# Mutating a minibinder against an F420-dependent oxidoreductase

The target is a TIGR03667 family PPOX class F420-dependent oxidoreductase from Chloroflexota.

Target sequence: MTVIISPELGARIDKAYYVWFTTVRSDGMPQPTPVWFIREGETFLIYSQPNAQKIANIAANNKVALSFADSHDAEAFFVIMGEATVDHAPVKANENPIYQQKYAQGIVDIKMTPESMAAMFSSLIRVTPIRVREQ

Starting binder: QSIIEELAEDLQEARANGDLKAAKMIAAVLLQLLLDSRDKTEEEAEMAEETREILEEVVAEMNQ

Every structure and every effect on binding described here is computed, not measured.

## Candidate 1: Q32->F, L35->R, R52->N

With Q32->F, L35->R and R52->N, the binder is predicted to bind far less tightly than its parent, the starting design. No reliable complex emerges. In the parent, Q32 on helix 2 hydrogen-bonds to target K54, which phenylalanine's side chain cannot do. Binder L35 rests against target T33, while R52 has no lasting contact. The blame can't be assigned to any one mutation.

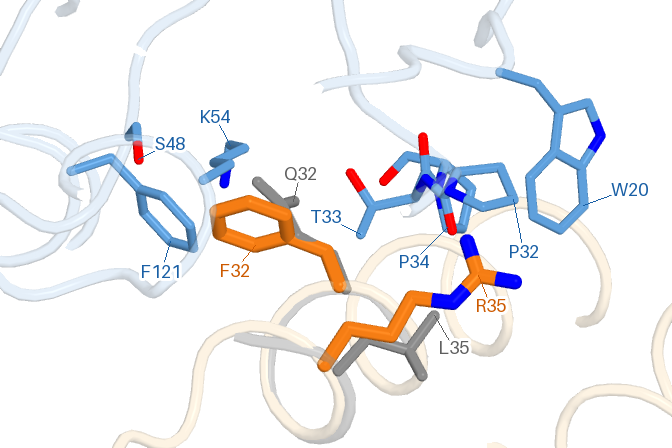
Q32->F and L35->R laid onto the parent's pose near target T33, P34 and K54, with old side chains gray, new ones orange and target residues blue. In every panel, a dashed line is a polar contact in that particular model; a bond that most other predictions lack is treated as absent in the text.

## Candidate 2: L31->M, Q32->M, M62->L

Applied to the parent, L31->M, Q32->M and M62->L strongly disfavor predicted binding, leaving the placement uncertain. The parent's L31 nestles against target W20 and P34, and its M62 only grazes target H72. Methionine keeps position 31 greasy but changes its shape, and position 32 again loses its polar tip. Either could matter.

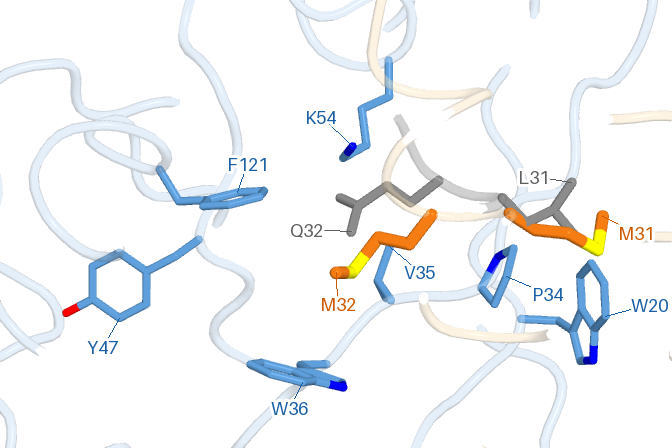
L31->M and Q32->M near target W20, P34, V35 and K54.

## Candidate 3: K24->R, Q32->L, L55->Y

For the K24->R, Q32->L, L55->Y mutant, modelled binding is greatly diminished, with no trustworthy pose. In the parent, K24 forms a salt bridge with target D70, and L55 on helix 3 lies against target Y18 and W20. Arginine keeps the charge, while tyrosine adds bulk. A nonpolar residue at 32 recurs in these losses, which is suggestive, though it never comes alone.

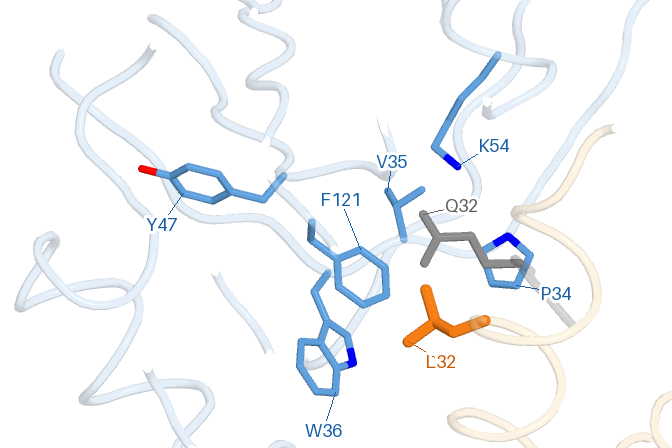
Q32->L near target V35, Y47 and K54.

## Candidate 4: K21->L, K24->V, L31->H

When you put K21->L, K24->V and L31->H into the binder, predicted affinity falls sharply and the model finds no convincing placement. Binder K21 has no regular partner to lose. But valine cannot replace K24's salt bridge to target D70, and histidine brings polarity to the hydrophobic contact with target W20 and P34. Both are plausible culprits.

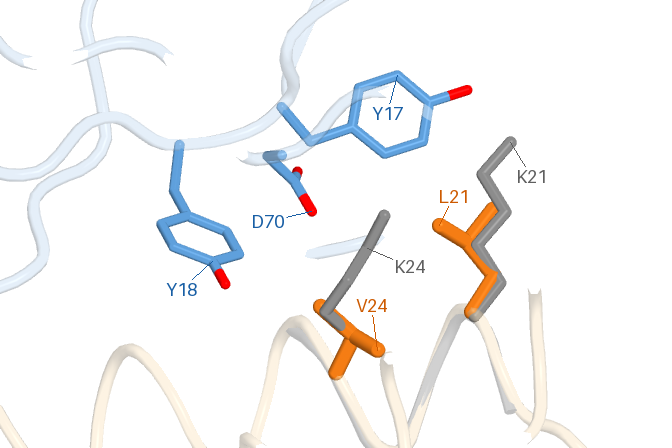
K24->V and K21->L laid onto the parent's pose beside target Y17, Y18 and D70.

## Candidate 5: V29->I

With V29->I, the binder is expected to bind less tightly. Valine, in the middle of helix 2, touches target W36 and I110, whereas isoleucine keeps only W36. Binder D36 also loses its hydrogen bond to the backbone of target K54, although N63 gains one to target S71. Perhaps the site is snug enough that an extra carbon shifts the helix.

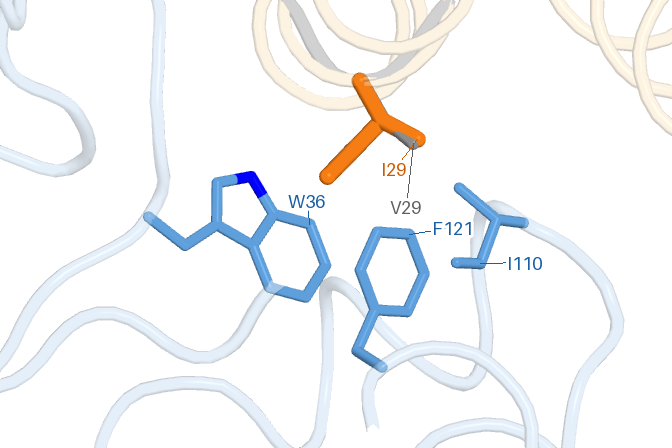
V29->I among target W36, I110 and F121.

## Candidate 6: L7->H

Applied to the parent, L7->H heavily disfavors computed binding. Both side chains reach from helix 1 to target I110, but a polar ring is probably a poorer partner for isoleucine. Distant contacts go too: binder L33 leaves target Q49, D36 loses its bond to the target's K54 backbone, and N63 no longer nestles against target H72.

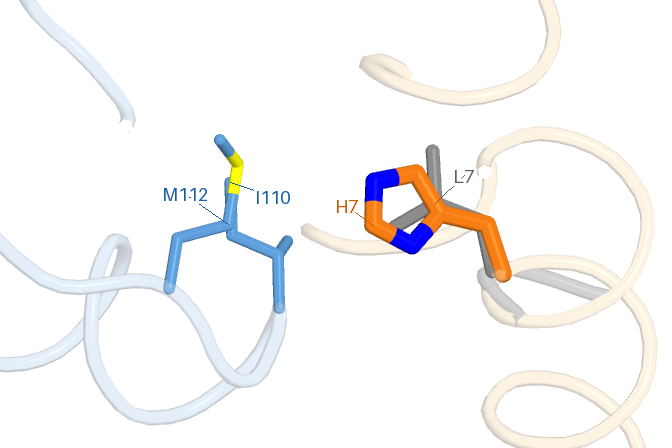
L7->H beside target I110 and M112.

## Candidate 7: K21->F

In the K21->F mutant, predicted binding is enhanced. Where lysine had no consistent contact, phenylalanine on helix 2 settles against target Y17, and binder M25 now reaches target W36. Ring-to-ring contact likely buries enough surface to outweigh binder A28 leaving target P34 and R38 leaving target A52. This candidate becomes the parent.

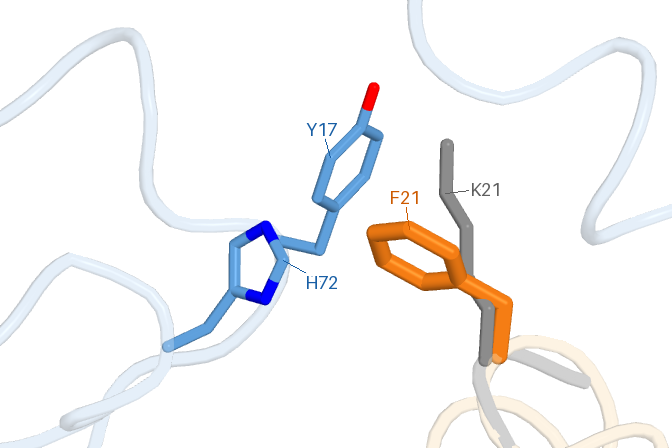
K21->F near target Y17 and H72.

## Candidate 8: D10->Y, Q32->E, A60->E

When you put D10->Y, Q32->E and A60->E into the binder, modelled affinity rises. Tyrosine on helix 1 gives up the aspartate's salt bridge to target K111, but lies against both K111 and I110. Glutamate at 32 keeps glutamine's contacts with target T33 and V35 and turns the hydrogen bond to K54 into a salt bridge. Position 60 has no regular target contact either way.

Binder K24 also draws closer to target D70, and M25 to target G106. Broader hydrophobic contact and the new charge pair could each help, but their shares are unknown. All three mutations join F21 in the new parent.

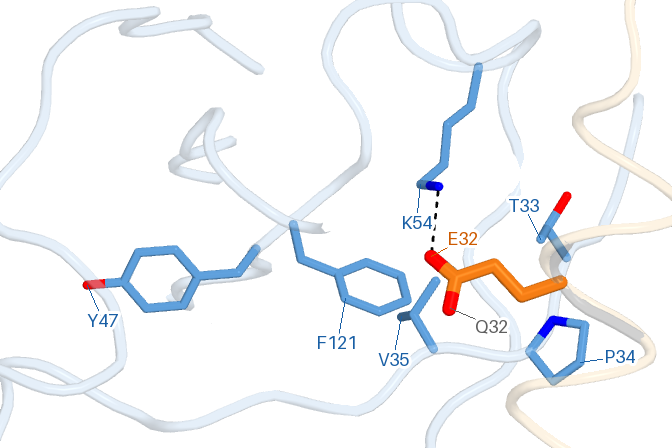
Q32->E near target T33, V35 and K54.

## Candidate 9: L55->S

With L55->S, the binder is predicted to bind much less tightly. Leucine covers target Y18 and W20, while little serine only brushes Y18. Binder M25 picks up target Y18 but loses Y103, and E32 leaves target T33. This aromatic patch seems to need a substantial hydrophobic partner.

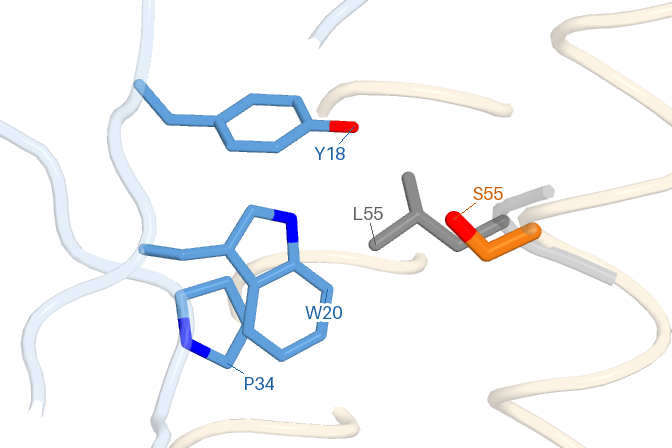
L55->S facing target Y18, W20 and P34.

## Candidate 10: N63->T

Applied to the parent, N63->T is about neutral for predicted binding. Asparagine, near the end of helix 3, touches target H72 and hydrogen-bonds to its backbone. Threonine merely skims target S71. The lost bond seems worth little, perhaps because water can replace it at the rim. The parent keeps N63.

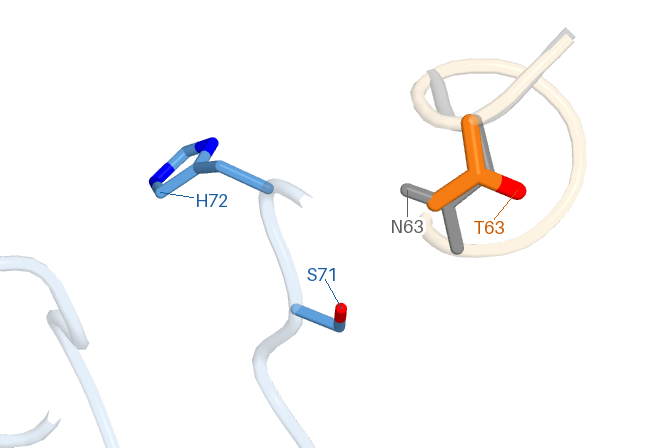
N63->T beside target S71 and H72.

## Candidate 11: A28->M

For the A28->M mutant, computed binding is diminished. Alanine on helix 2 touches only target Y18, and methionine extends to P34, V35 and W36 as well. Yet binder M25 loses target Y103 and G106, and K24 sits less closely against target D70. The longer side chain may act as a wedge, gaining contacts at its neighbors' expense.

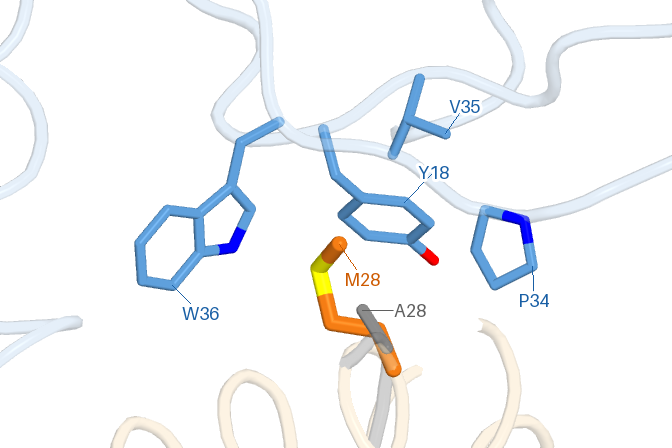
A28->M among target Y18, P34, V35 and W36.

## Candidate 12: M25->I

When you put M25->I into the binder, expected affinity roughly holds. Isoleucine keeps target Y17 and W36 and trades Y103 and G106 for Y18. Binder A28 regains target P34, while V59 leaves target Y18 and E32 leaves target V35. This aromatic-rich spot apparently accepts either hydrophobic shape. The parent keeps M25.

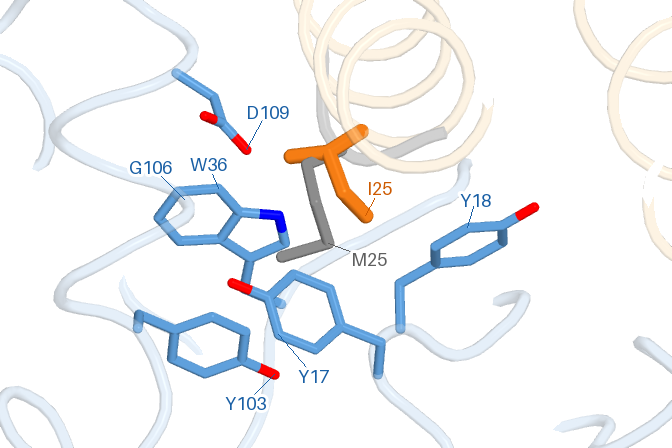
M25->I among target Y17, Y18, W36, Y103 and G106.

## Candidate 13: L7->P, L31->K, L55->Q

With L7->P, L31->K and L55->Q, the binder is predicted to bind far less tightly, and no dependable complex forms. Proline can disrupt helix 1 where it meets target I110. Lysine and glutamine put charge and polarity where leucines met target W20, P34 and Y18. The effects can't be separated, though the result agrees with the single mutations at 7 and 55.

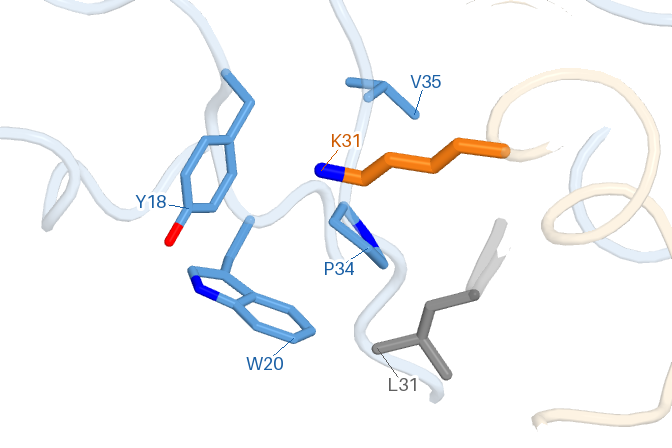
L31->K laid onto the parent's pose near target Y18, W20 and P34.

## Candidate 14: S2->A, I3->F, F21->R

Applied to the parent, S2->A, I3->F and F21->R disfavor modelled binding. Position 2 makes no lasting contact before or after. Phenylalanine at 3 keeps target M120 and adds I110 and M112. Arginine at 21 abandons target Y17 for a salt bridge with D109, and binder M25 loses target G106. Giving up the aromatic contact is a likely cost, given candidate 7, but F3 may also contribute.

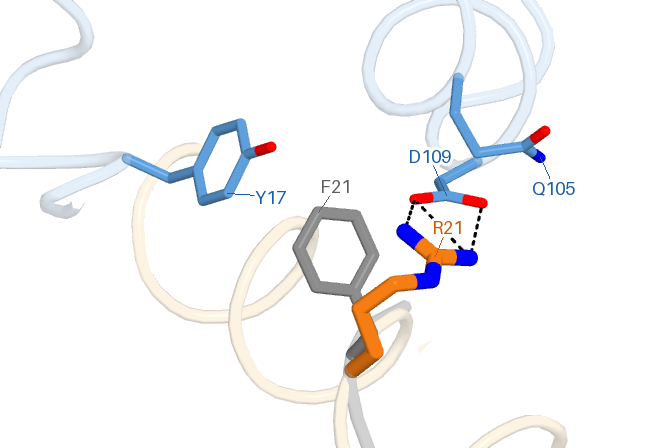
F21->R near target Y17, Q105 and D109.

## Candidate 15: R38->Q

In the R38->Q mutant, predicted binding is essentially preserved. Both residues lean on target Q53 from the loop after helix 2, and glutamine adds a hydrogen bond to the backbone of target N51. Binder R52 gains target W20, while N63 eases away from target H72. These exchanges seem to cancel, and the parent keeps R38.

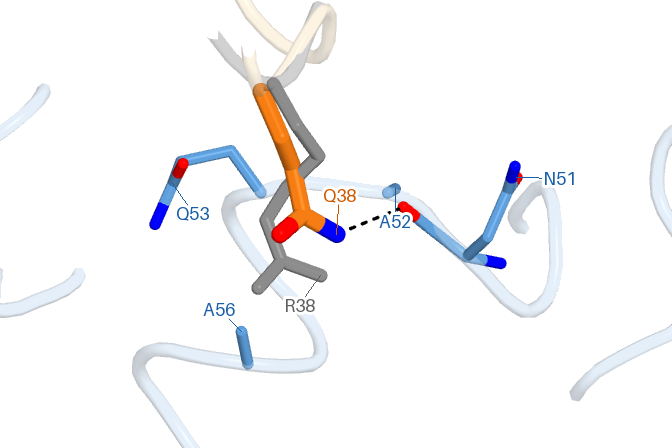
R38->Q beside target N51, A52 and Q53.

## Candidate 16: L35->D

When you put L35->D into the binder, computed affinity falls steeply. Aspartate keeps the backbone hydrogen bond to target Q31 and the contact with T33, even adding a hydrogen bond to T33. However, binder K24 loses its salt bridge to target D70, and E32 leaves target T33. Stripping water from a charge here may cost more than the new bond repays.

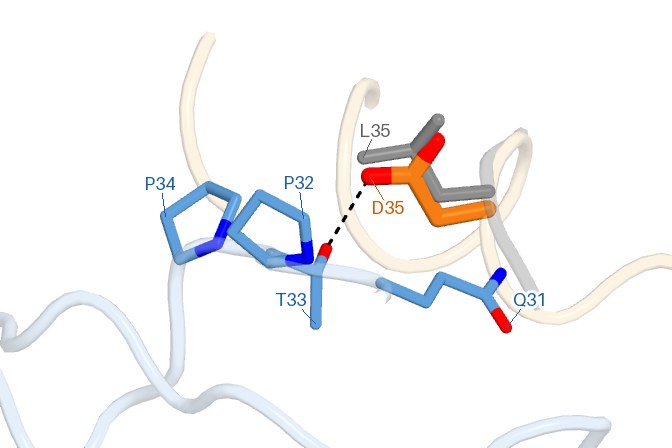
L35->D beside target Q31, P32, T33 and P34.

## What this target wants

The best design is candidate 8, which carries D10->Y, K21->F, Q32->E and A60->E. Its modelled interface is confident, and it is predicted to bind far better than the start.

Final binder: QSIIEELAEYLQEARANGDLFAAKMIAAVLLELLLDSRDKTEEEAEMAEETREILEEVVEEMNQ

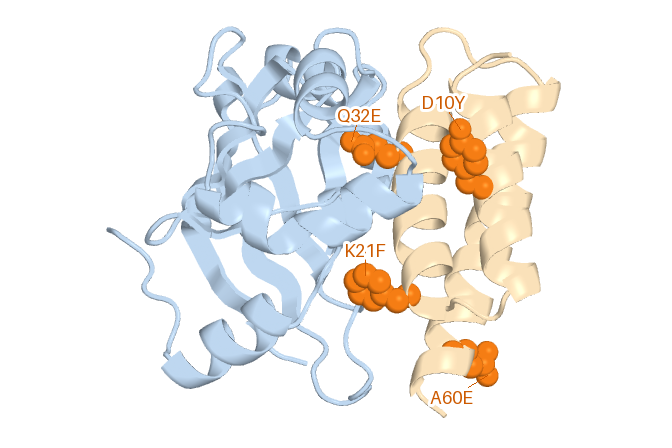
The final complex, with the target pale blue, the binder pale orange and the side chains that differ from the start as orange spheres.

The predictions favor a hydrophobic binder face centered on helix 2 and flanked by helices 1 and 3. They favor leucine at 7 against target I110, at 35 against T33, and at 55 against Y18 and W20, since a polar or charged replacement at each is very costly. Leucine at 31, against target W20 and P34, also looks worth keeping, though it only changes alongside other positions. An aromatic ring at 21 suits target Y17, and Y10 against target I110 and K111 belongs to a favorable combination.

Size matters too: the models prefer small alanine at 28 and valine at 29, while 25 takes methionine or isoleucine. Around this core, the favored design pairs binder K24 with target D70, and binder E32 and D36 with target K54, although no candidate isolates those salt bridges. Positions 38 and 63 tolerate the polar swaps tried.

The predictions argue against polarity at the leucine anchors, extra bulk at 28 or 29 and, more tentatively, a nonpolar residue at 32. An added contact or hydrogen bond is no guarantee of a predicted gain when neighboring residues lose theirs.